# Substitutions in a minibinder against a putative pre-16S rRNA nuclease

A phenylalanine on a loop marked one end of the binding site on the target, a putative pre-16S rRNA nuclease from the Patescibacteria group. Binding was never measured, and all structures and outcomes described here were computed.

Target sequence: MRYLGIDYGTKKVGLALSDENAQMGFPRGILPNDPELLPKIIALIAERSVGGIVMGESLALDGSENPVAHEAKTFATRLTDATGIAVSWEPEVFTTREARRMQEPSERSRKPQSRADVDDSAAALILTSFLSRPKP

Starting binder, 74 residues: SAEREYIREFAYFLVRIAYRRARRSGISVAEFKRKARAFLFRFLKKHARLFRSEADIRGEVDSIIDEAIREANQ

Here is the predicted structure of the unmutated complex.
Amino acid sequence: MRYLGIDYGTKKVGLALSDENAQMGFPRGILPNDPELLPKIIALIAERSVGGIVMGESLALDGSENPVAHEAKTFATRLTDATGIAVSWEPEVFTTREARRMQEPSERSRKPQSRADVDDSAAALILTSFLSRPKP
Amino acid sequence: SAEREYIREFAYFLVRIAYRRARRSGISVAEFKRKARAFLFRFLKKHARLFRSEADIRGEVDSIIDEAIREANQ
Repeated sequence: MRYLGIDYGTKKVGLALSDENAQMGFPRGILPNDPELLPKIIALIAERSVGGIVMGESLALDGSENPVAHEAKTFATRLTDATGIAVSWEPEVFTTREARRMQEPSERSRKPQSRADVDDSAAALILTSFLSRPKP
Repeated sequence: SAEREYIREFAYFLVRIAYRRARRSGISVAEFKRKARAFLFRFLKKHARLFRSEADIRGEVDSIIDEAIREANQ
């Protein structure tokens, strides 16, 4: 089964594809986050016979809604509705929610989620991390 | 072997990305190493046939992490 990994950002989205045996996630490209995003991902899913989807999970620790996480969840719902493929969420292992919680509140609320580090390499990390978890 | 070296190079690529993300998030190098060790051990263990032992895997894990940090600090 081939997996698609997605690193969702407000301006662009990084993509990764696994091998058919779901051993490793490879960078696959970057798409702008515009109205053609969903159709293009649906087409990629069909073209490459994707059977599983993984997205990076980002949560606000201060109790406020993270705009990027909300948008990503909305996108994931639309993607599942269109494809029938449920999205698995991979926690961000190499960040700390505690560090972001300790930042001044105004900095958190004013900092746009412009993902300068959103790219297909980050999507490959997210996907490979998911694929490397022990199976139940 | 060529397969082991390929797997090692892929692991190294992933750790470089992980370290870049860790630096942006502000976690300590010590915490990064702890998380990277866990991630790499799981990844390399899926390819355990390429290694002589679990100790060989752990040695490779530490080598990859240290190399990636040294490169990033240059």

The site ran from that phenylalanine, F94, across a target helix bearing S121, L125 and T128, to a loop and strand carrying M24, G25 and F26. The binder covered it with helices 1 and 2 and the loop between them, while arginines on helix 1 paired with target D7, E92 and D119. Each mutant was made from the running best, initially the starting binder, and compared with it.

1. With F to G at position 43 in place, the binder was predicted to underperform the running best. F43, on binder helix 2, had rested against target M24 and T128, and the mutant could not be placed reliably on the target. Glycine has no side chain to cover that patch and also tends to loosen helices, so either effect may have contributed.

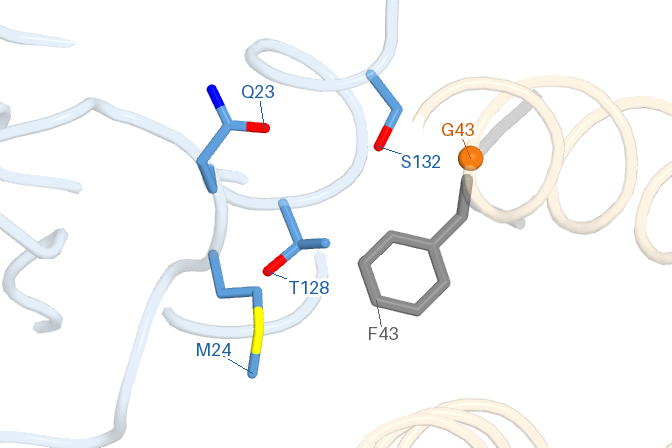
F to G at position 43, overlaid on the earlier pose, with the old side chain gray, the new residue orange and target Q23, M24, T128 and S132 blue. Only one of the repeated predictions is pictured each time, with dashes for its possible hydrogen bonds; the text follows the consensus of the predictions, so the two can differ.

2. Where F to Y at position 10 and I to M at position 27 were made together, predicted affinity climbed sharply. On helix 1, Y10 kept the ring contacts with target M24 and F26, reached T128, and formed hydrogen bonds to T128 and the G25 backbone. In the binder loop, M27 retained target F94 and T95 but lost T96, while binder A22 gained contact with F94. This mutant alone could not apportion the credit, and both substitutions were carried forward.

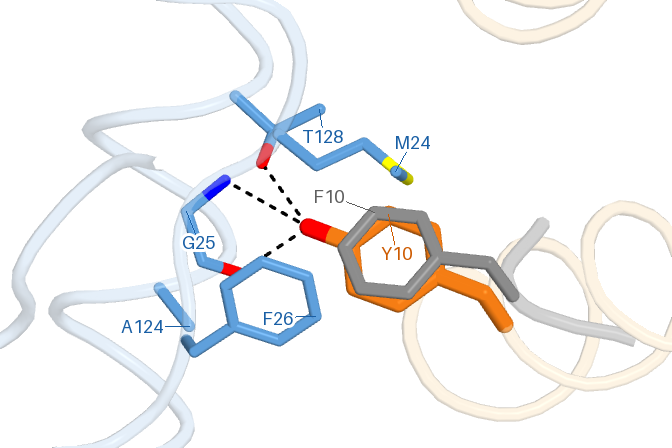
F to Y at position 10, beside target M24, G25, F26 and T128.

3. Predicted affinity for the variant with L to P at position 14 went down steeply. L14 had lain against target L125 and T128 from the middle of helix 1, and no dependable complex emerged without it. Proline lacks the backbone hydrogen a helix needs, so it probably distorted the helix besides removing the leucine's packing.

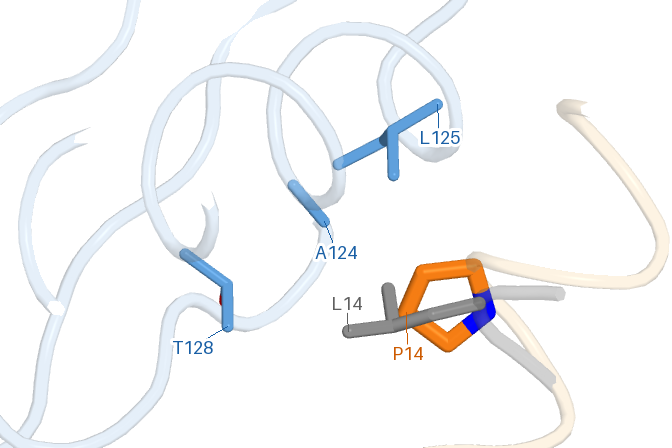
L to P at position 14, overlaid on the earlier pose near target A124, L125 and T128.

4. Modelling F to N at position 43 suggested much poorer binding to the target. The ring that had covered target M24 and T128 was gone, and the binder's placement became uncertain. Together with the glycine mutant, this implied that the patch favored a large nonpolar partner.

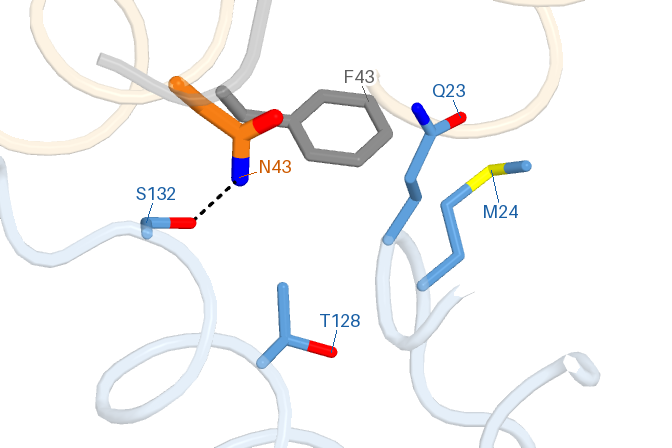
F to N at position 43, with target Q23, M24, T128 and S132.

5. Once Y to K at position 6 and A to D at position 18 were introduced, the modelled interaction weakened greatly. On helix 1, Y6 had only grazed target M24 and F26, and K6 made no lasting contact. D18 still faced target F94 and L125, as alanine had, but binder I17 lost L125 and binder A22 lost its packing and backbone hydrogen bond with F94. A charge pressed against two hydrophobic side chains was the likelier cause, although neither substitution was tested alone.

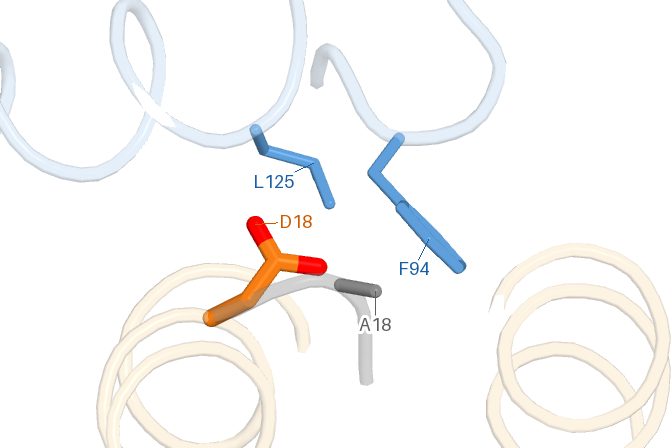
A to D at position 18, next to target F94 and L125.

6. R to T at position 21 seemed to diminish predicted affinity. From helix 1, R21 had formed salt bridges with target D7 and E92 and leaned on A122, whereas threonine touched only F94. Binder A22 also lost its packing against F94, and binder S25 its hydrogen bond to the target T96 backbone. A short, neutral side chain presumably could not replace arginine's reach toward the acidic residues.

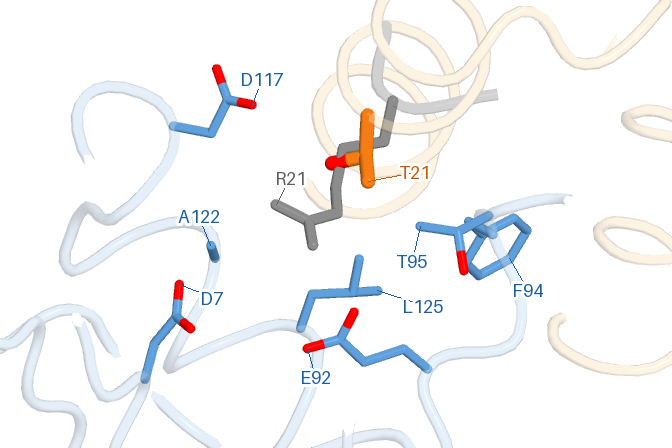
R to T at position 21, among target D7, E92, F94 and A122.

7. With F to L at position 32 in place, the binder was expected to bind less well than the running best. Both side chains met target F94 from helix 2, and binder K35 even gained contact with target V93. The contacts thus did not explain the decline, though an aromatic ring may have fitted F94 more closely.

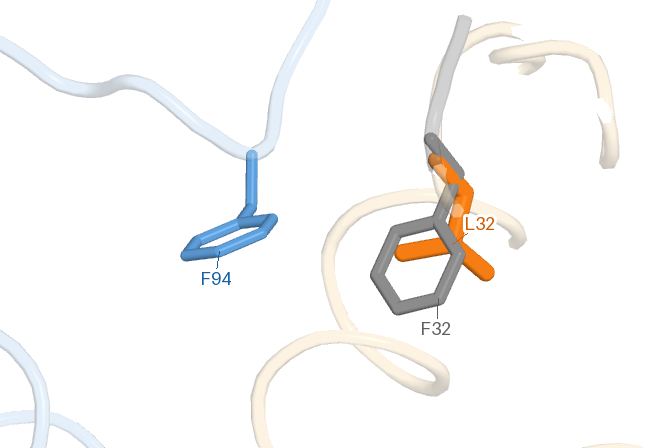
F to L at position 32, beside target F94.

8. Where K to Y at position 35 and F to L at position 43 were made, computed affinity fell sharply. On helix 2, K35 had lain along target F94, and F43 against target M24 and T128. The mutant had no trustworthy bound arrangement, so the cost of a bulky ring at 35 could not be separated from that of a smaller side chain at 43.

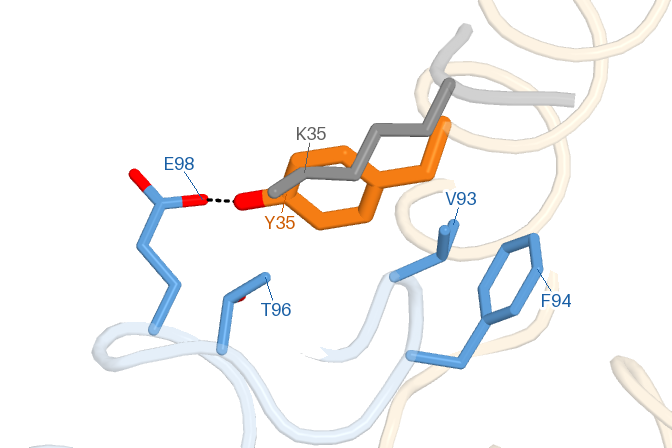
K to Y at position 35, near target V93, F94, T96 and E98.

9. Predicted affinity for the variant with Y to M at position 10 and F to L at position 43 went down markedly. Both binder rings had touched target M24 and T128, and methionine could not reproduce the tyrosine's hydrogen bonds. The mutant's position on the target was unresolved. Hydrophobic character alone seemed insufficient for this pair, though each substitution's share remained unknown.

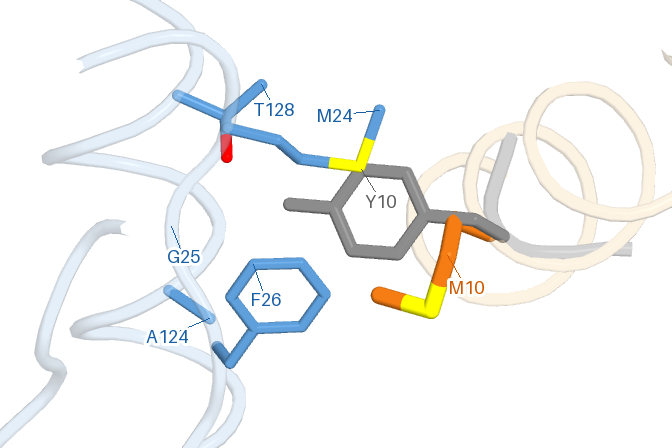
Y to M at position 10, with target M24, G25, F26 and T128.

10. Modelling Y to F at position 10 suggested far poorer binding. Phenylalanine kept the packing against target M24, F26 and T128 but lost the hydrogen bonds to T128 and the G25 backbone. Because the two residues differ only by a hydroxyl, this mutant isolated that group's value and pointed to Y10 as a major source of the gain in mutant 2.

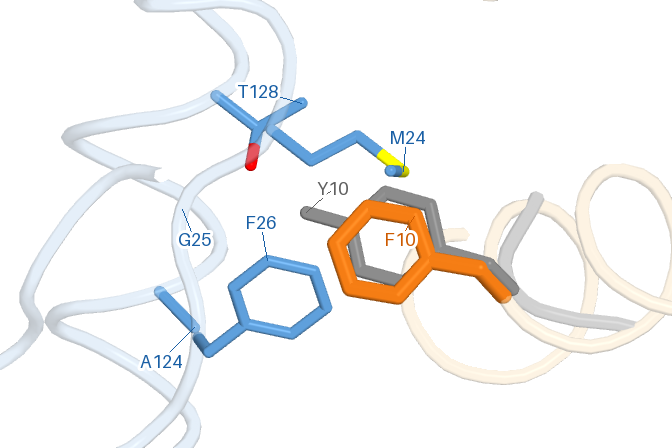
Y to F at position 10, facing target M24, G25, F26 and T128.

11. Once R to D at position 20 and M to N at position 27 were introduced, the predicted interaction weakened substantially. Position 20, on helix 1, held no stable target contact before or after. M27 had covered target F94 and T95, whereas N27 merely brushed F94. Binder A22 lost its packing against F94, and binder S25 its hydrogen bond to target T96. Poorer loop packing was a plausible cause, as was repulsion between D20 and the target's acidic residues.

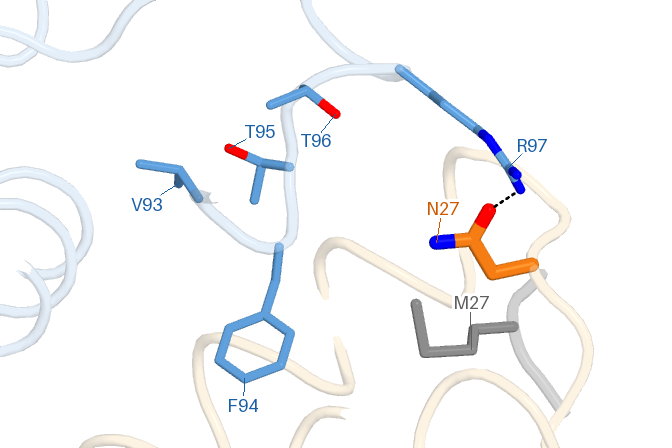
M to N at position 27, beside target F94, T95 and T96.

12. I to V at position 17 seemed to enhance predicted affinity, and the mutant became the running best. Valine sat on helix 1 against target S121 and L125, just as isoleucine had, so the contacts offered no explanation. A side chain shorter by one carbon may simply have fitted more easily against the target helix.

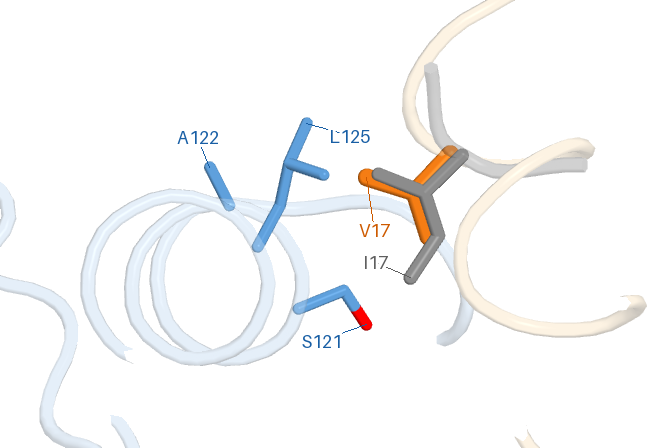
I to V at position 17, against target S121, A122 and L125.

13. With Y to F at position 10 and F to H at position 39 in place, the binder was predicted to fall far short of the running best. F39, on helix 2, had spanned target F94, L125 and S129, and the mutant found no reliable placement. The more polar histidine may have suited that surface poorly, but removing the Y10 hydroxyl had already been very costly by itself.

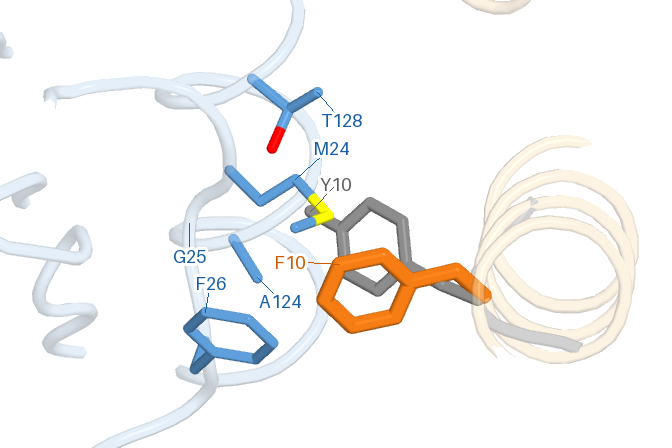
Y to F at position 10, overlaid on the earlier pose with target M24, G25, F26 and T128.

14. Where H to F at position 47 was made, predicted affinity climbed, and the substitution was carried forward. H47, on helix 2, had made no consistent target contact, and F47 only skimmed target Q23 and M24. Elsewhere, binder K46 gained hydrogen bonds to target S132 and the Q23 backbone, and binder R24 gained a salt bridge with target D117, although Y10 lost its packing against target T128. The benefit may therefore have been partly indirect, arising from a small shift in how the binder sat.

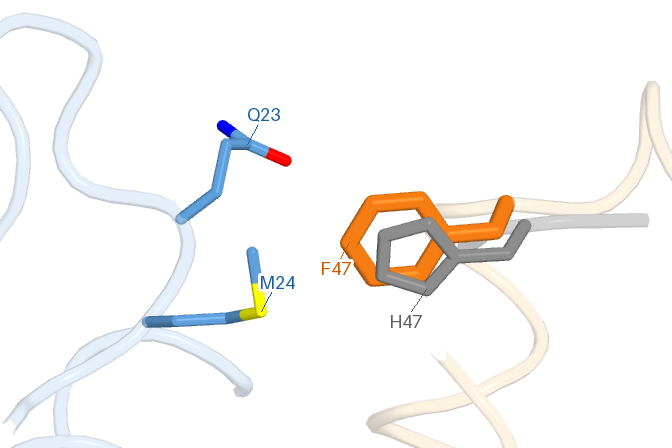
H to F at position 47, near target Q23 and M24.

15. Predicted affinity for the variant with F to L at position 39 stayed about the same. Leucine kept target F94 and S129 but gave up L125 and T128. Meanwhile, binder Y10 gained packing against target G25 and T128, and binder F13 against target A124, which perhaps offset the loss. The running best retained F39.

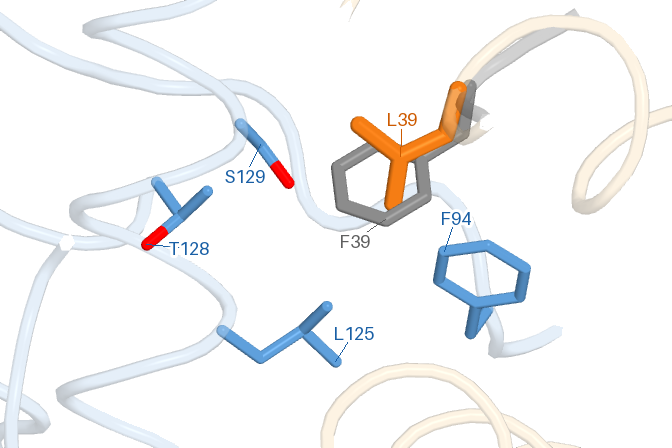
F to L at position 39, among target F94, L125, T128 and S129.

16. Modelling A to I at position 22 suggested poorer binding. The backbone of A22, on helix 1, had formed a hydrogen bond with the backbone of target F94, and isoleucine replaced this with packing against the same residue. Binder S25 also shifted from target T95 to T96. The branched side chain probably held the two backbones apart.

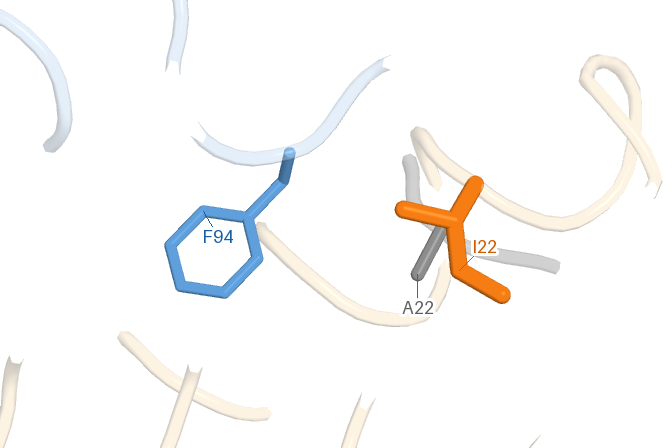
A to I at position 22, next to target F94.

17. Once R to H at position 24 was introduced, the modelled interaction persisted at about the same strength. On helix 1, the arginine's salt bridge with target D117 gave way to histidine packing against target A116. That bridge thus appeared replaceable, but the substitution was not carried forward.

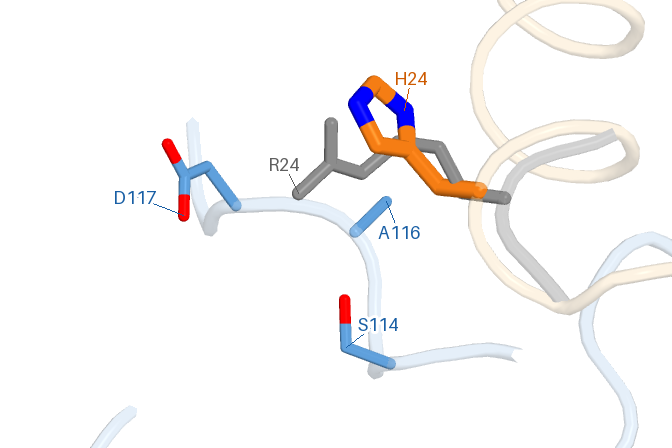
R to H at position 24, with target S114, A116 and D117.

The best design overall was mutant 14, which was predicted to bind far better than the starting binder and had a confidently modelled interface. It carried F to Y at position 10, I to V at position 17, I to M at position 27 and H to F at position 47.

Final binder: SAEREYIREYAYFLVRVAYRRARRSGMSVAEFKRKARAFLFRFLKKFARLFRSEADIRGEVDSIIDEAIREANQ

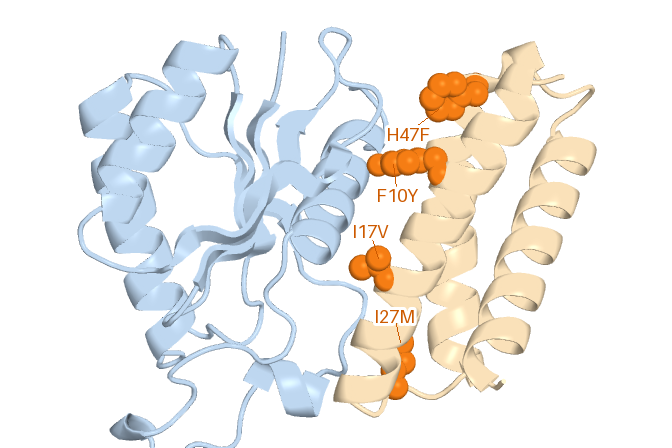
The final complex, with the target pale blue, the binder pale orange and the side chains that differ from the start as orange spheres.

At the target's M24 end, the predictions favored tyrosine at binder position 10, with its hydroxyl bonded to target G25 and T128, and phenylalanines at 43 and 47. Along the target helix, they favored leucine at 14 and valine at 17. Around target F94, they preferred phenylalanine at 32, a small alanine at 22 and, on the evidence of paired substitutions only, alanine at 18 and methionine at 27. Arginine was preferred to threonine at 21, although its salt bridges were absent from the final model, while position 39 tolerated leucine and 24 tolerated histidine. The predictions argued against losing the Y10 hydroxyl, placing proline at 14, using a small or polar residue at 43, adding bulk at 22 and, less certainly, setting a charge at 18 against target F94 and L125.